The target is the ferrous iron transporter FeoA-like domain-containing protein from Marispirochaeta.

Target sequence: MESGINHPDHQLISLADVPPGAEVRIRSLRGGRGMRQRLLDLGVVPGEKIRVIRGGRGMPHVLMVKTSKIMLGHGIVRHILVSLSSSEDPPEEQN

Starting minibinder sequence: PSIEEVQEEFSNILKKYGVDGKFLMIAQKGKYLEIGVFAKISKKLEKELRKLAKEMNVELFLYQ

Co-folded model of the target and the binder:
């Protein structure tokens, strides 16, 4: 685990594996250009924090992105890589 | 309508034509709802989807 300002290594998981109630940060979008462009237009962009309202394996996910509610089918959710926003940072005692 | 109602109605029609709804994307932007379908569909199915979209007052985007 690296501390400080450097972010070269993050544990990425598929949005498909994020349970309801969790907050995540979007890290990468894959898939076709049209799908990615639509996601960006909806505010699903790298760096954005979102909250998963509903989801489940093989089920659509419902997200809250700012004030917009967005449902993504499982085939789309698989292309979105995220990190959990509650990741722990060790206490900073570096002098 | 709600996102859940739109998802259900569109998925029912897609299923009737043998199309998996796993490539749906529905967004609520204020009072507007948009639905995107990212799958190959027949012209007959497209016509039915457009009719449903009009009936539900949602905007439909089709990606082939």
């Amino acid at each position: 685990m690296e501390s400080g300002i450097n972010h070269p290594d993050h544990q990425l998981i598929s949005l498909a594996d994020v349970p309801p109630g969790a907050e995540v940060r979007i890290r990468s979008l894959r898939g076709g250009r049209g799908m990615r462009q639509r996601l960006l237009d909806l505010g699903v962009v790298p760096g954005e924090k979102i909250r998963v309202i509903r989801g489940g394996r093989g089920m659509p996910h419902v997200l809250m992105v700012k004030t917009s509610k967005i449902m993504l089918g499982h085939g789309i959710v698989r292309h979105i890589l995220v990190s959990l926003s509650s990741s722990e940072d060790p206490p900073e005692e570096q002098n | 309508p709600s996102i859940e109602e739109v998802q259900e109605e569109f998925s029912n029609i897609l299923k009737k034509y043998g199309v998996d709804g796993k490539f749906l994307m529905i967004a609520q932007k204020g009072k507007y709802l948009e639905i995107g379908v990212f799958a190959k569909i027949s012209k007959k199915l497209e016509k039915e989807l457009r009719k449903l979209a009009k009936e539900m007052n949602v905007e439909l985007f089709l990606y082939q």

All structures and changes in binding described here come from prediction, and none was measured.

Step 1 makes two swaps in the binder, Phe23→Ala and Ile26→Val, and the predicted effect is negative. Loop residue 23 gives up its contact with target Gly75. Val26, in the first strand, keeps the backbone hydrogen bond to target Met71 but no longer rests against that residue. Both side chains shrink, so lost nonpolar contact may be the cost. The starting sequence remains the working design.

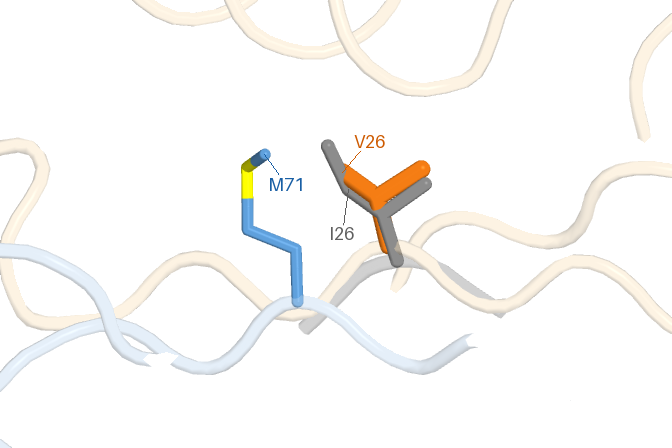
Ile26→Val beside target Met71, with the old side chain gray, the new one orange and the target blue. Throughout, dashed lines are the polar contacts of just the one model drawn; the text goes by what most predictions agree on, which may be fewer bonds.

Step 2 combines Gln7→Phe, Met25→Ala, Gly36→Ser and Tyr63→Ile, which together are predicted to boost binding. On the binder's first helix, Gln7 reached only target Met71, whereas the phenyl ring also covers Pro60 and Gly73, a suitably nonpolar surface. Ser36 adds a hydrogen bond to target Arg38, and Ile63 sits more closely against target Gly34 and Arg38 than the tyrosine did. Ala25 surrenders Met25's contacts with target Arg38, Leu39, Leu42, Leu72 and Ile76, perhaps letting the strand lie closer. No swap can be credited alone, and all four enter the working design.

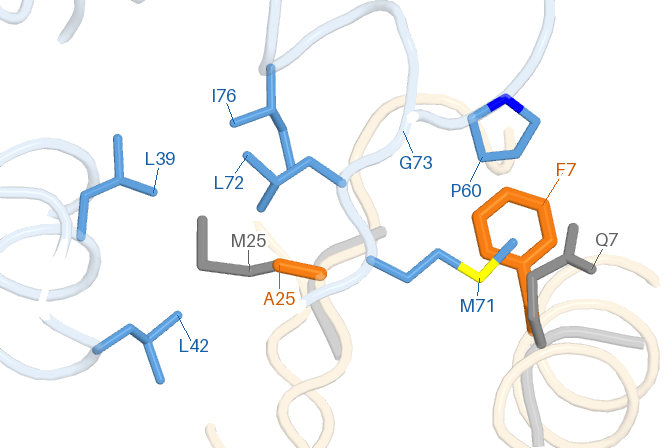
Met25→Ala and Gln7→Phe with target Leu39, Leu42, Pro60, Met71, Leu72, Gly73 and Ile76.

With Ile35→Val and Ile41→Val in step 3, predicted affinity increases. Neither position, one in the second strand and one in a loop, holds a lasting contact with the target before or after. Binder Ile3 newly meets target Ile70, but the contacts offer little explanation. Both valines are kept.

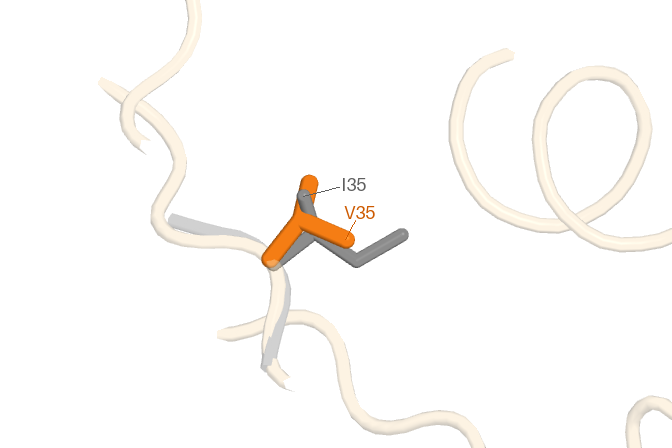
Ile35→Val, with no target residue near enough to draw.

Step 4 tries Leu24→Tyr, Lys29→Gln and Phe38→Tyr, and predicted affinity decreases sharply. Residue 29 loses its hydrogen bond to the backbone of target Asp41, while Tyr24 preserves the backbone bond to target Gly73. Binder Tyr38 still lies against target Met35, Arg38 and Ile76, where its hydroxyl may be poorly accommodated among largely nonpolar atoms. The working design stands.

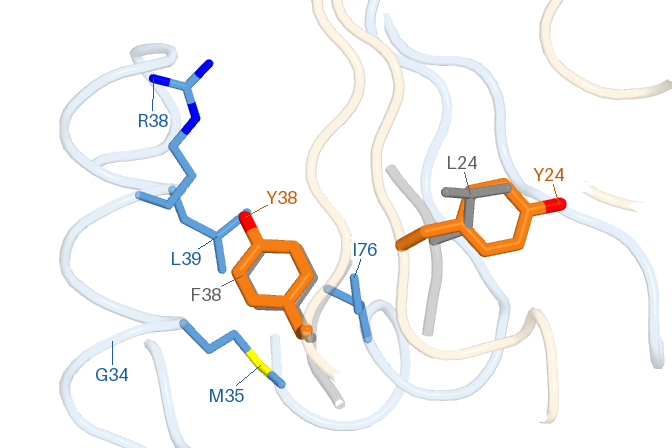
Phe38→Tyr and Leu24→Tyr with target Gly34, Met35, Arg38, Leu39 and Ile76.

Step 5 brings Phe7→Trp, Ile26→Val, Asn57→Gly and Ile63→Phe, leaving predicted binding about the same. The larger ring at 7 adds target Leu72 to its contacts, residues 26 and 63 keep their partners, and loop residue 57 stays clear of the target. Valine at 26 appears tolerable here, hinting that Ala23 mattered more in step 1. None is adopted.

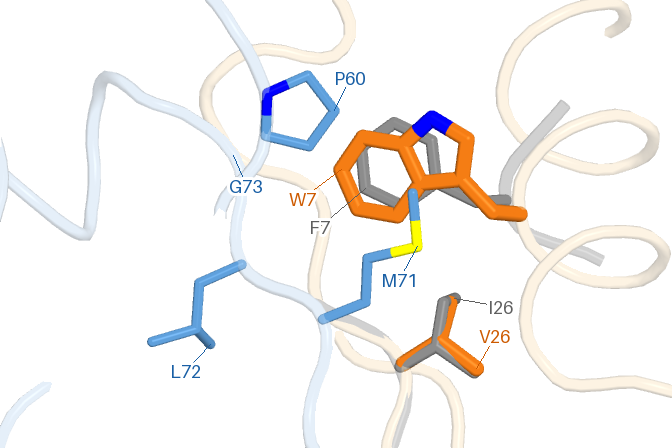
Phe7→Trp and Ile26→Val with target Pro60, Met71, Leu72 and Gly73.

In step 6, Ser36→Ala and Phe61→Leu are predicted to diminish binding greatly. Both positions face target Arg38. Alanine cannot make the serine's hydrogen bond, and leucine, though still touching the arginine from the third strand, offers no aromatic face to its flat, charged end. Either loss could be responsible, and both swaps are dropped.

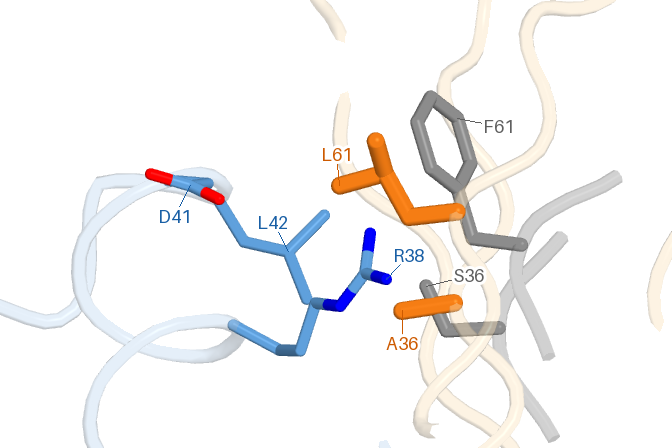
Phe61→Leu and Ser36→Ala with target Arg38, Asp41 and Leu42.

For step 7's Glu4→Phe, Leu24→Phe and Phe61→Leu, the predicted effect is strongly negative. Helix residue 4 trades its salt bridge with target Arg54 for ring contacts with Arg54, Val62 and Met71. Phe24 retains its backbone bond, but Leu61 only grazes target Arg38. Two target arginines thus lose well-matched partners, a plausible cause. The working design is unchanged.

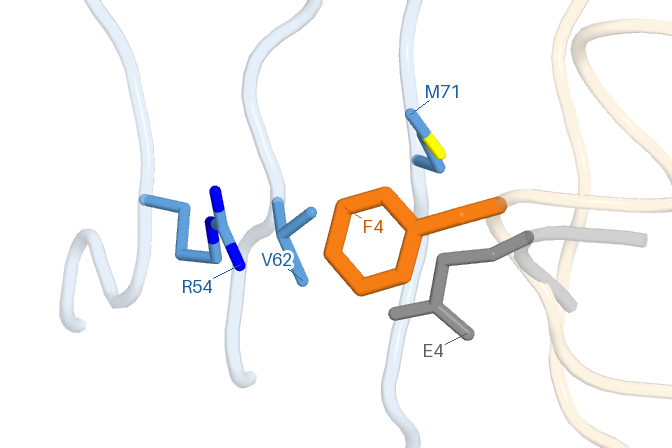
Glu4→Phe with target Arg54, Val62 and Met71.

Step 8 introduces Ile26→Gly, Phe38→Leu and Phe61→Val, and predicted affinity decreases. All three keep their target partners, though binder Ile3 slips off target Ile70 and Met71. Removing two rings around target Arg38 probably thins the packing, and glycine may loosen the binder's strand. The set is discarded.

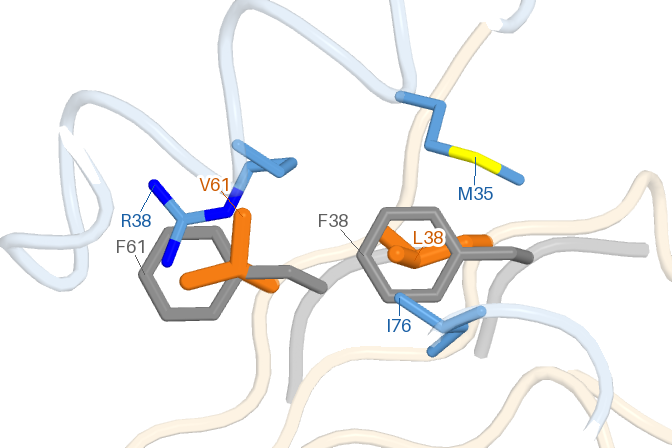
Phe38→Leu and Phe61→Val with target Met35, Arg38 and Ile76.

Glu4→Phe, Ala25→Val and Lys29→Asp, in step 9, are predicted to diminish binding. The salt bridge to target Arg54 disappears again, and residue 29 moves its hydrogen bond from target Asp41 to Thr67. Val25 forms a backbone bond with target Met71, while binder Gly21 takes over Lys22's bond to target Gly75. The branched valine may be nudging the strand out of its previous alignment. Nothing carries forward.

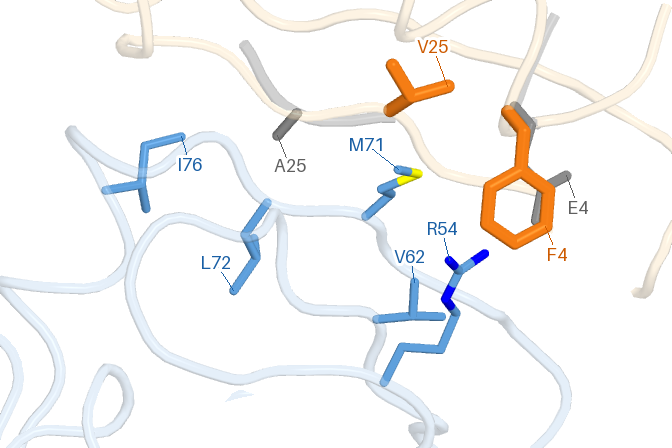
Glu4→Phe and Ala25→Val with target Arg54, Val62, Met71, Leu72 and Ile76.

Step 10 applies Lys22→Leu, Ala25→Gly and Ile26→Gln, with a large decrease in predicted affinity. The binder shifts along the target: residue 22 now bonds to the backbone of target Gly73 instead of Gly75, and residue 26 to Lys69 instead of Met71. Binder Leu24 and Gln28 lose their backbone bonds. The strands have apparently slipped by two residues into a poorer pairing, so the working design stays.

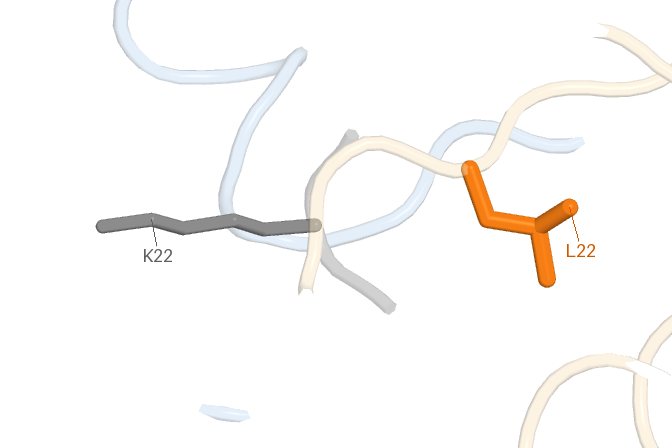
Lys22→Leu with the old binder laid onto the new pose and no target residue near enough to draw.

After Glu4→Asp, Phe7→Trp and Gln64→Tyr in step 11, predicted binding is essentially unchanged. The shorter acid still forms a salt bridge with target Arg54, tryptophan again extends to target Leu72, and terminal residue 64 remains off the interface. Charge at 4 and a ring at 7 seem to matter more than exact size. These swaps are not retained.

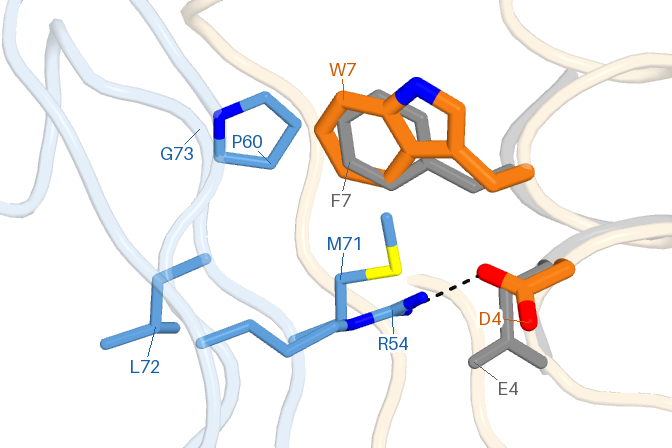
Phe7→Trp and Glu4→Asp with target Arg54, Pro60, Met71, Leu72 and Gly73.

Step 12 tests Ile3→Leu, Gly21→Thr, Lys22→Leu and Gln64→Asn, and the predicted effect is negative. Leu3 holds target Lys69 and Met71 but misses Ile70. Leu22 removes a positive charge near target Arg78 and keeps the backbone bond to Gly75, yet fits less closely against that glycine. Residues 21 and 64 contribute little contact either way. Any relief of repulsion seems insufficient, and the swaps are set aside.

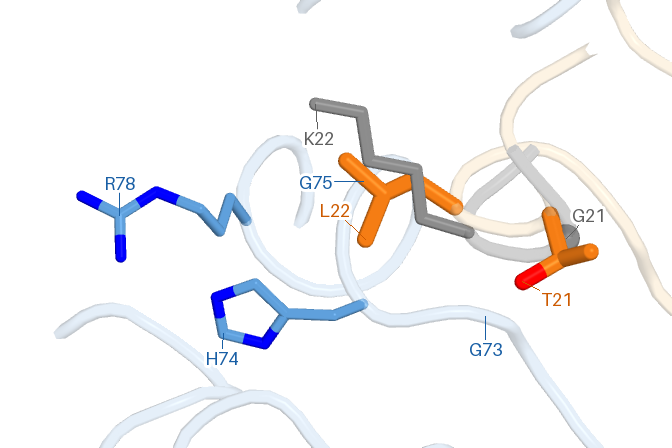
Lys22→Leu and Gly21→Thr with target Gly73, His74, Gly75 and Arg78.

Step 13 groups Glu4→Asp, Phe7→Leu, Lys22→Ser and Phe61→Pro, and predicted affinity decreases. The salt bridge survives and Ser22 bonds to the backbone of target His74 and Gly75, but Leu7 falls short of target Gly73. Pro61 scarcely reaches target Arg38, and binder Ile63 loses both its contacts, possibly because proline distorts their shared strand. The working design is retained.

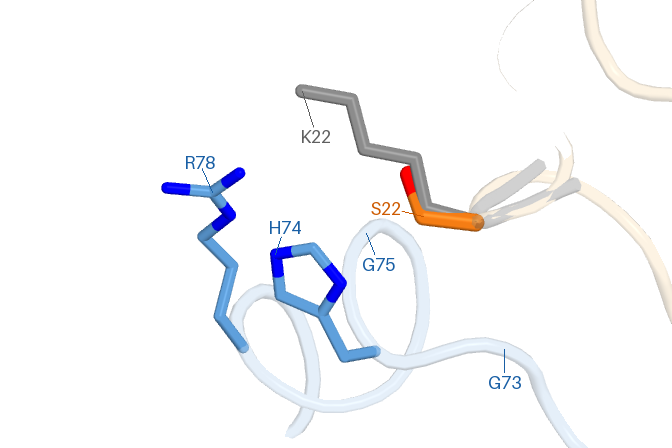
Lys22→Ser with target Gly73, His74, Gly75 and Arg78.

In step 14, Phe7→Trp, Ala25→Lys and Ile26→Asn are predicted to diminish binding severely. No reliable bound arrangement emerges, so the new contacts cannot be read. Since Trp7 was tolerated twice, suspicion falls on the strand swaps, particularly a long, charged lysine where alanine faced target Leu72 and Ile76. All three are dropped.

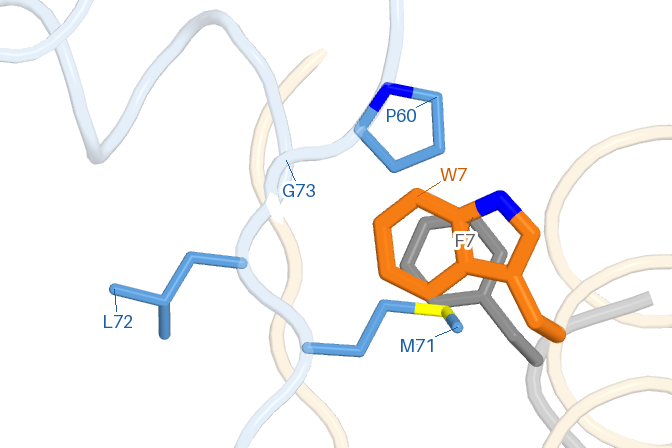
Phe7→Trp with target Pro60, Met71, Leu72 and Gly73.

The predicted effect of step 15, Ile3→Ala, Phe7→Lys and Ile26→Ala, is negative. Ala3 only brushes target Met71, where isoleucine spanned Lys69, Ile70 and Met71. Lys7 loses target Gly73 and brings charge to a nonpolar patch, while Ala26 keeps its backbone bond. Reduced hydrophobic cover over target Met71 is a likely reason. The working design stands.

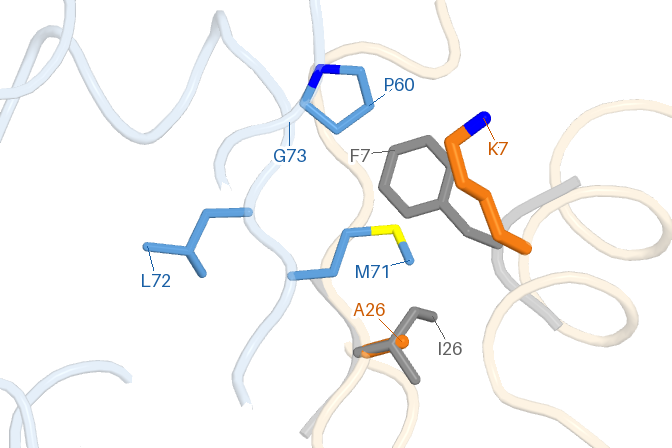
Phe7→Lys and Ile26→Ala with target Pro60, Met71, Leu72 and Gly73.

Step 16 makes Gly21→Ser, Phe23→Tyr and Leu33→Phe, and the predicted effect is positive. Residue 21 still only skims target Gly73, and residue 33 stays away from the interface. Tyr23 exchanges contact with target Gly75 for a light touch on Ile76, just as Ala23 did, so that lost contact is unlikely to explain step 1 alone. The contacts do not account for this gain, which may arise within the binder's fold. All three join the working design.

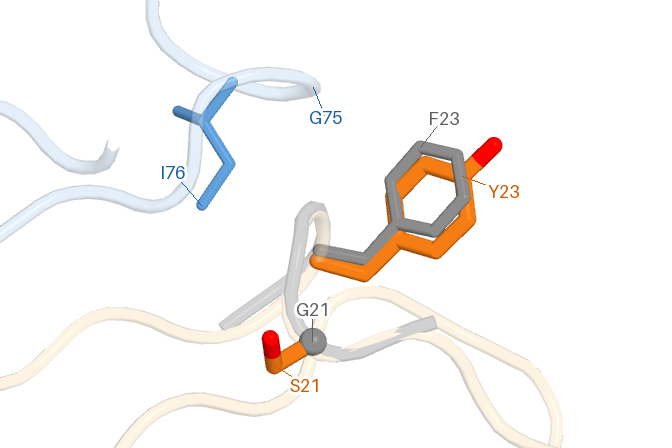
Phe23→Tyr and Gly21→Ser with target Gly75 and Ile76.

With Ile26→Leu, Gln28→His and Phe61→Ile in step 17, predicted affinity decreases steeply. The backbone bonds to target Met71 and Lys69 persist, and Ile61 still touches target Arg38. The contacts reveal little, although this is another loss involving removal of the ring at 61. The swaps are discarded.

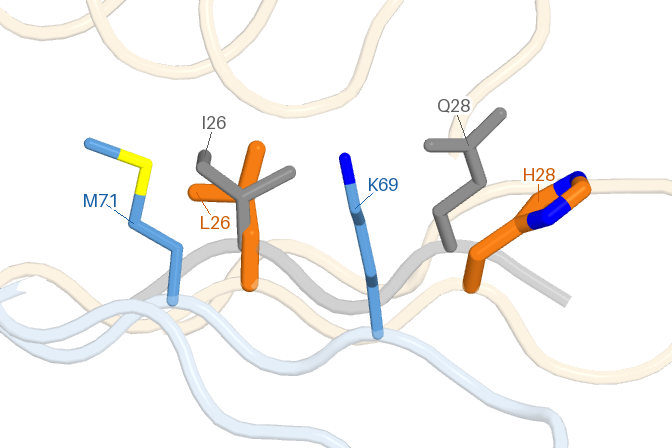
Ile26→Leu and Gln28→His with target Lys69 and Met71.

The best design overall carries the swaps of steps 2, 3 and 16. It has a confidently modelled interface and is predicted to bind far better than the start.

Its sequence: PSIEEVFEEFSNILKKYGVDSKYLAIAQKGKYFEVSVFAKVSKKLEKELRKLAKEMNVELFLIQ

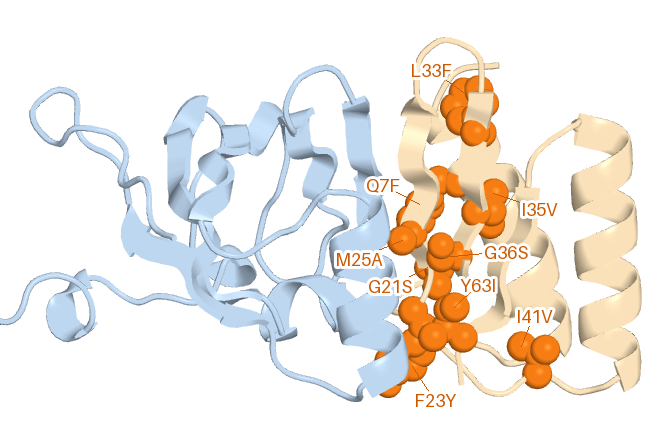
The whole final complex, with the target pale blue, the binder pale orange and side chains that differ from the start as orange spheres.

The predictions favor a binder whose first strand pairs with the target's, using backbone bonds from binder residues 22, 24, 26 and 28 to target Gly75, Gly73, Met71 and Lys69. Alanine at 25 and isoleucine at 26 suit this pairing, with valine tolerated at 26, and Lys22 is worth keeping. On the binder's helix, they favor Ile3 and an aromatic residue at 7 over target Met71, plus an acid at 4 for target Arg54. Target Arg38 is best surrounded, with binder Glu34 supplying a salt bridge, Ser36 a hydrogen bond, and Phe38, Phe61 and Ile63 nonpolar contact.

The changes to avoid are replacing Phe38 or Phe61, removing the acid at 4, putting a nonaromatic residue at 7, and placing glycine or strongly polar side chains at 25 or 26. Every variant that did so has lower predicted affinity, though each carried several swaps, so these preferences remain inferences.